# A nanobody against the strands and loops of an IS5 transposase

How does a binder cover a patch of greasy side chains while also satisfying the backbone groups and charges around it? That was the problem posed by this site on an IS5 family transposase from Enterobacteriaceae, where largely hydrophobic strands lay beside loops carrying several charged residues.

Here was the target: KSVNVSFKTSTRGEIAHLVIDSTGLKVFGEGERKVRKHGKERRRIWRKLHLAVDSNTHEVVCADLSLNNVTDSEAFPGLIRQTHRKIRAAAADGACDTRLCHDELRRKKISALIPPRKGAGYWPGEYADRNRAVANQRL

And here was the starting nanobody: QLQLVESGGGLVQAGGSMRLSCAASGSVANFLMGWHRQAPGKQRELVAAIVLNILMFDDSVKGRFTISRDNTKNTVYLQMNSLKVEDTAVYYCARYGLLSGRYAYWGQGTQVTVSS

We will follow a ranked series of variants, each compared with the working design, the best one up to that point. Both the complex structures and the effects on binding were computed, and neither was measured. Numbering runs sequentially along each chain rather than following an antibody scheme.

## CDR1 and CDR2 around target Phe7 and Val60

The first mutation, Leu52Pro, replaced a CDR2 leucine that rested against target Phe7, Val60 and Cys62. This variant was predicted to bind far more weakly than the starting design. It had no reliable placement on the target, perhaps because proline both removed hydrophobic bulk and constrained the loop.

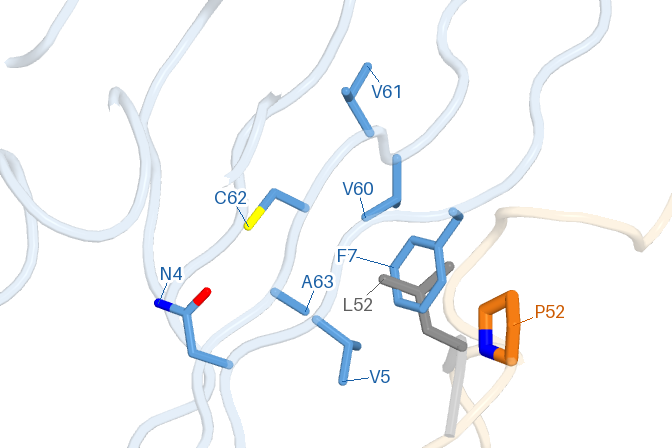
Leu52Pro near target Phe7, Val60 and Cys62, with the old side chain gray, the new one orange and target residues blue. Here and below, any dashes link polar atoms that lie close in one sampled model; the text counts only contacts that most of the models share.

Asn30Tyr took us to CDR1, where the asparagine hydrogen-bonded to the backbone of target Lys8 and Val60, touched Glu59, and paired its own backbone with Val60. Where this mutation was made, modelled affinity fell steeply. No convincing complex emerged, and a bulky ring probably could not reproduce the small amide's bonds.

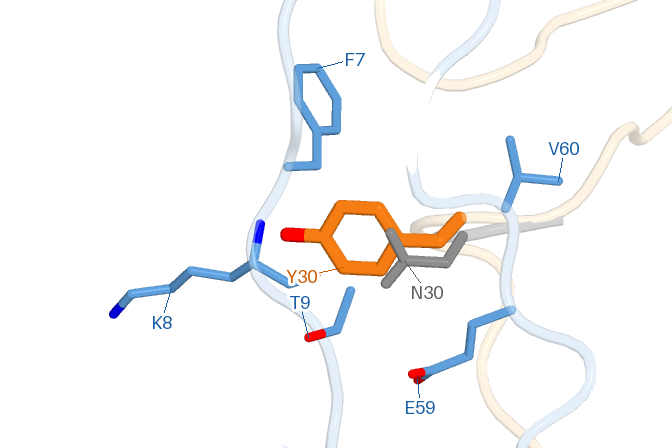
Asn30Tyr laid onto the earlier design's pose, beside target Lys8, Glu59 and Val60.

Asn30Leu exchanged the same backbone-binding amide for a side chain of similar size. With leucine present, predicted binding appeared greatly diminished. The binder's position was again uncertain, suggesting that polarity mattered here as well as fit.

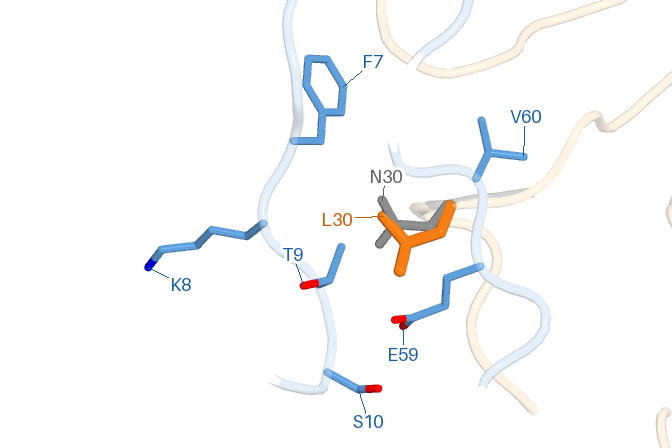
Asn30Leu laid onto the earlier design's pose, near target Lys8, Thr9 and Val60.

Asn53Ser shortened a CDR2 residue that leaned on target Phe7. The variant was expected to bind on par with the working design and was not kept. Serine still reached Phe7, so a small polar residue apparently sufficed.

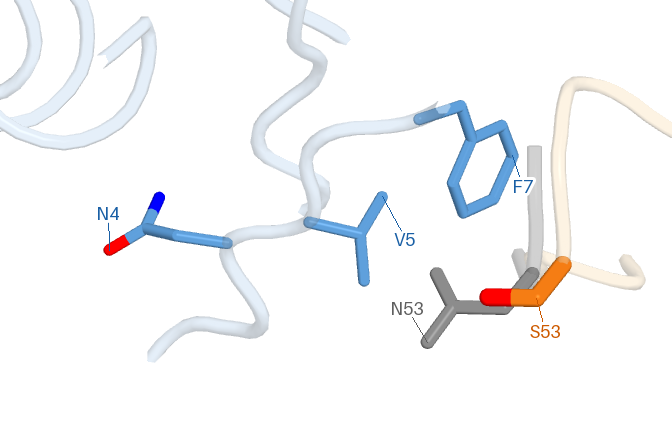
Asn53Ser with target Asn4, Val5 and Phe7.

## The target's loops and neighboring strands

Phe57Trp enlarged a CDR2 ring that only grazed target Val27 and Phe28. Here computed affinity climbed, and the mutation entered the working design. The contacts did not explain the gain: tryptophan merely brushed Val27, while binder Asn30 lost its side-chain bond to the backbone of target Val60.

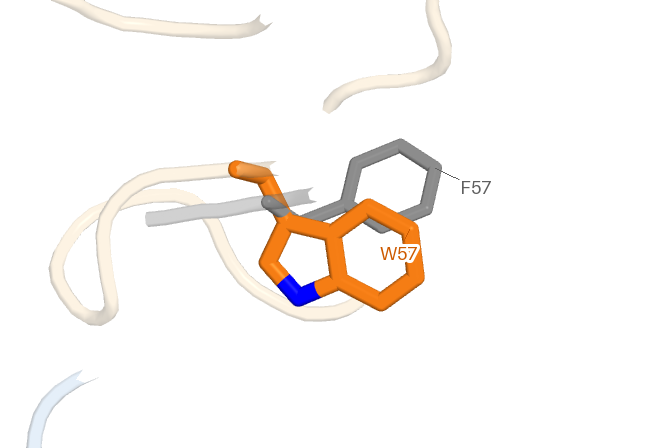
Phe57Trp, with no target residue close enough to be drawn.

Asn30Ile replaced an asparagine that now hydrogen-bonded to target Glu59 and the Lys8 backbone, touched Thr9, and retained its backbone pairing with Val60. In the presence of isoleucine, modelled binding looked much weaker. The complex could not be placed with confidence. Like tyrosine and leucine, isoleucine lacked the amide that this spot seemed to require.

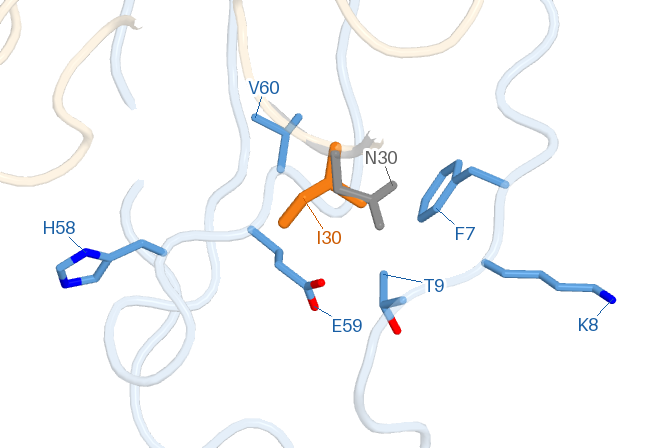
Asn30Ile laid onto the earlier design's pose, beside target Lys8, Thr9, Glu59 and Val60.

Leu98Val trimmed a CDR3 residue lying against target Val53. This variant was predicted to bind more strongly and became the working design. Valine touched both Val53 and His58 of the target, and binder Leu55 gained a backbone hydrogen bond with target Glu30. The shorter side chain may have let the surfaces settle together.

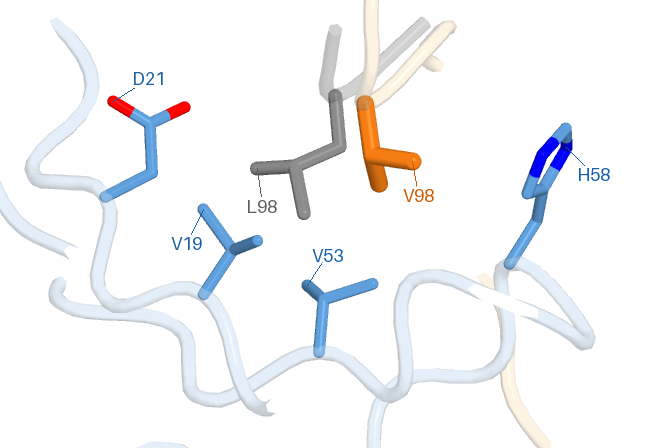
Leu98Val with target Val19, Asp21, Val53 and His58.

Asn53Ile put a branched hydrocarbon where asparagine met target Phe7. With this change, computed affinity slipped. Isoleucine contacted target Val5 instead, and the backbone bonds from binder Leu55 and Trp57 to target Glu30 and Phe28 disappeared. Since serine had been tolerated, the bulkier, nonpolar residue probably shifted CDR2.

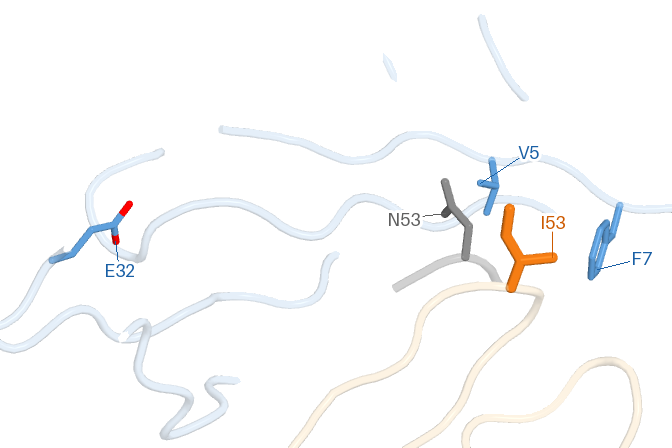
Asn53Ile with target Val5, Phe7 and Glu32.

## The face around target Thr23, Leu25 and Leu49

Val51Leu lengthened a CDR2 side chain nestled among target Leu49, Leu51 and Val60. With the extra carbon, predicted binding appeared sharply reduced. No dependable arrangement was found, which suggested a space too snug for leucine.

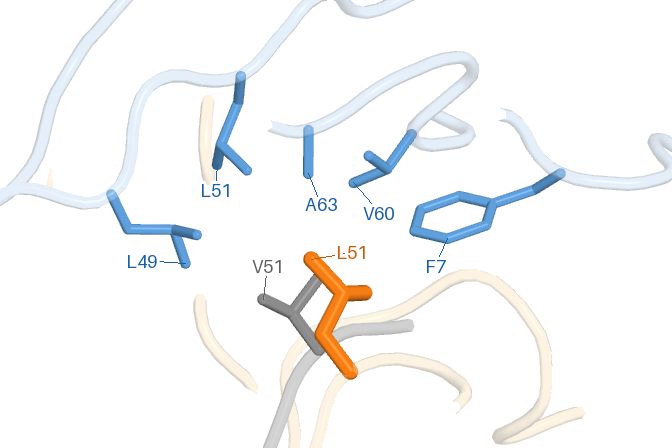
Binder mutation Val51Leu among target Leu49, Leu51 and Val60.

Tyr96Phe removed the hydroxyl from a CDR3 tyrosine that hydrogen-bonded to target Asp21 and touched Thr23 and Leu51. The variant was expected to bind about as well as the working design, and tyrosine stayed. Phenylalanine made no persistent contact, so those interactions apparently contributed little on balance.

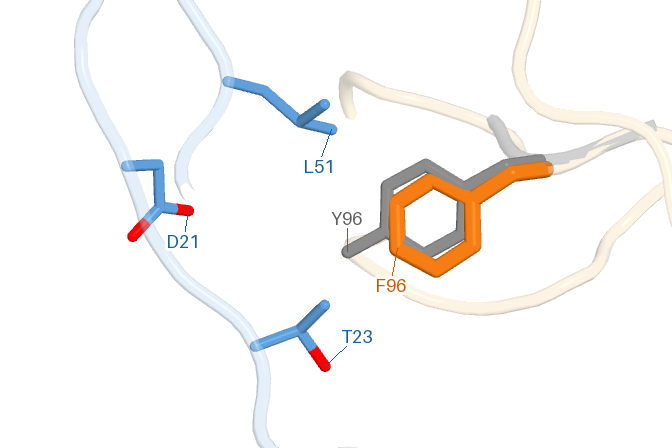
Tyr96Phe with target Asp21, Thr23 and Leu51.

Leu32Tyr introduced a ring where a CDR1 leucine met target Leu49. Once this mutation was made, modelled affinity plunged. The nanobody had no well-defined position, possibly because tyrosine was too large or too polar for this patch.

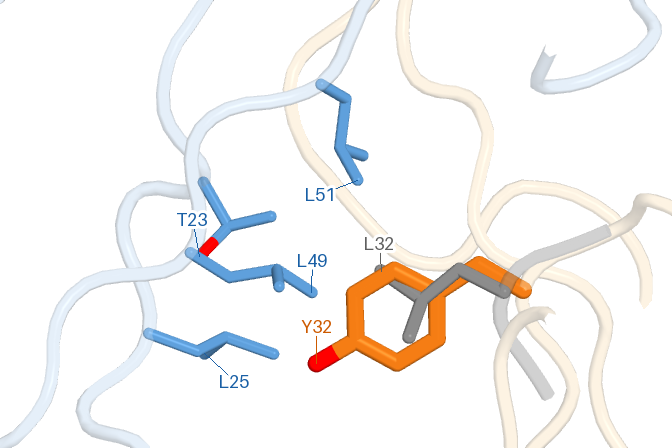
Leu32Tyr with target Thr23, Leu25, Leu49 and Leu51.

Tyr103Phe removed the hydroxyl from a CDR3 residue with no lasting target contact. In its presence, predicted binding appeared enhanced, and the mutation was carried forward. Phenylalanine lay against target Leu25, plausibly a better partner for a wholly nonpolar ring. Target Arg44 also gained a salt bridge with binder Asp59 and a contact with binder Lys62. Together these seemed to outweigh the loss of binder Phe31's contact with target His58 and of the hydrogen bonds from binder Leu55 and Tyr96.

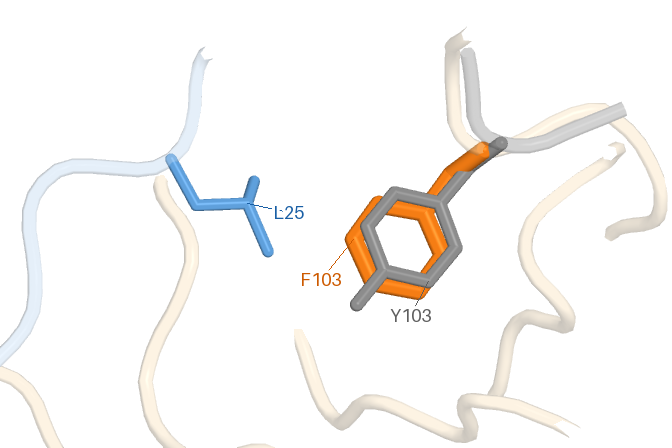
Tyr103Phe beside target Leu25.

Tyr96Phe was then tried in this new background, where the tyrosine touched target Thr23 and Leu51 without bonding to Asp21. Its computed binding matched that of the working design, which stayed unchanged. Phenylalanine kept both contacts, so the hydroxyl again seemed dispensable.

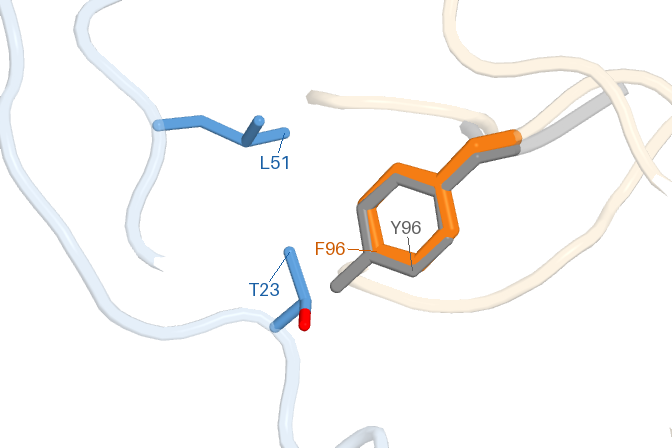
Tyr96Phe with target Thr23 and Leu51.

Leu32Arg placed a charge where the binder's leucine contacted target Leu49. Here predicted affinity dropped drastically, and no trustworthy complex formed. Burying a charge is costly, and together with the tyrosine result this pointed to a need for a modestly sized nonpolar residue.

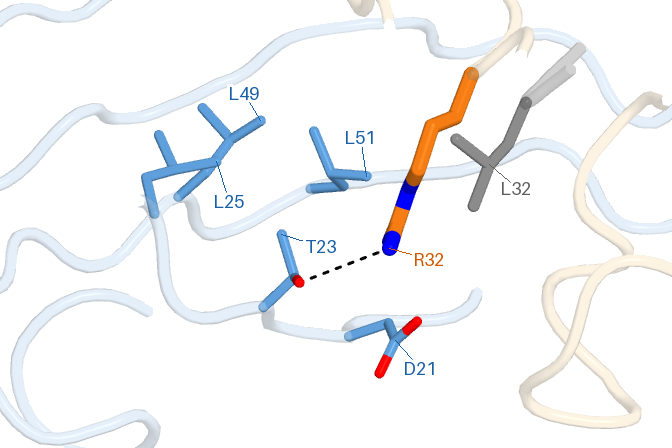
Leu32Arg with target Asp21, Leu25, Leu49 and Leu51.

## Around target Phe28 and Glu59

Leu55Thr altered a CDR2 residue that skimmed target Phe28, Gly29 and Glu30. With threonine present, modelled binding appeared unaffected, and leucine was retained. Threonine made only glancing contact with target Phe28, Gly29 and Leu65, so this side chain probably carried little of the interface.

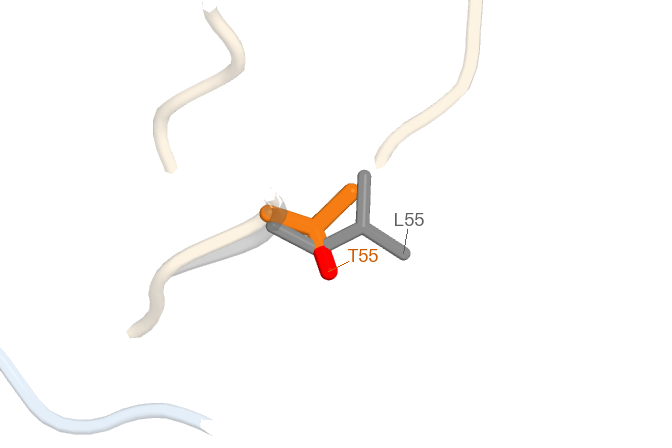
Leu55Thr, with no target residue near enough to be drawn.

Met56Ile replaced a flexible CDR2 side chain spanning target Val27, Leu49 and Leu65. The variant was predicted to bind more weakly than the working design. Isoleucine kept the first two contacts but missed Leu65, while binder Trp57 lost its contacts with target Phe28 and Gly29, including the backbone bond. Methionine's reach likely helped to seat this stretch.

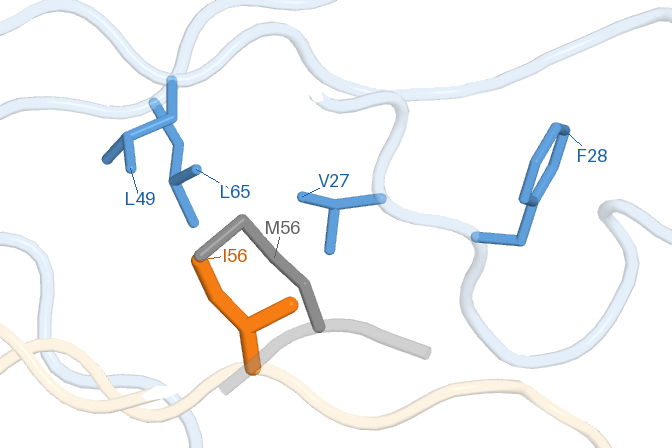
Met56Ile with target Val27, Phe28, Leu49 and Leu65.

Phe31Asn swapped a CDR1 ring resting on target Glu59 for a small amide. With this mutation, computed affinity was preserved, and the working design stood. Asparagine only brushed target His58 and Val60, but binder Asn30 regained its side-chain bond to the Val60 backbone, which may have compensated.

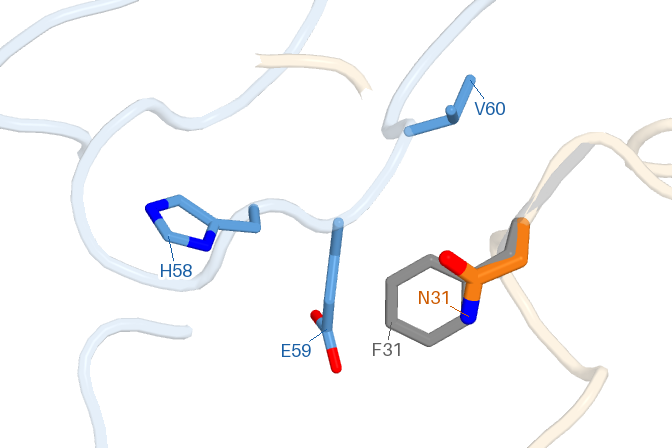
Phe31Asn with target His58, Glu59 and Val60.

## The whole interface

The best design was Phe57Trp/Leu98Val/Tyr103Phe, with a confidently modelled interface and far better predicted binding than the start.

Its sequence was: QLQLVESGGGLVQAGGSMRLSCAASGSVANFLMGWHRQAPGKQRELVAAIVLNILMWDDSVKGRFTISRDNTKNTVYLQMNSLKVEDTAVYYCARYGVLSGRFAYWGQGTQVTVSS

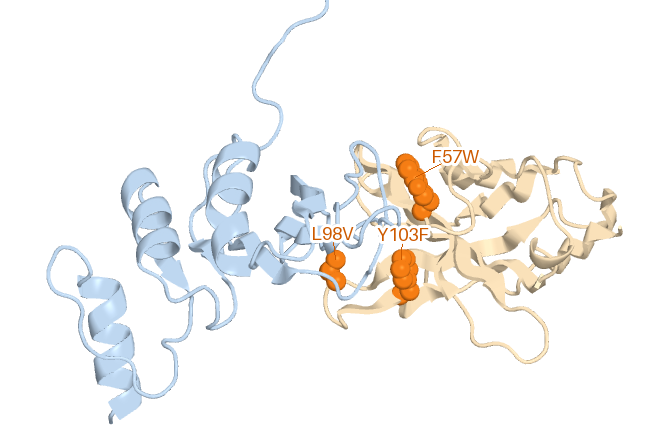
The whole final complex, with the target pale blue, the binder pale orange and the Phe57Trp/Leu98Val/Tyr103Phe side chains as orange spheres.

So what did this target want from a binder? The predictions favored a small polar anchor, binder Asn30, against the target backbone near Val60. Beside it they favored closely fitted nonpolar side chains: binder Leu32 and Val51 on target Leu49, binder Leu52 on target Cys62, and the long binder Met56 reaching target Leu65.

Around that core, they preferred compact valine at binder position 98, phenylalanine at 103 facing target Leu25, and tryptophan at 57, which in the final model lay along target Phe28 and Gly29 and hydrogen-bonded to Glu32. Binder positions 31, 55 and 96 tolerated the replacements tried, and 53 accepted serine. The changes to avoid, by these predictions, were losing the amide at 30, large polar or charged residues at 32, extra length at 51, proline at 52, and branched isoleucine at 53 or 56.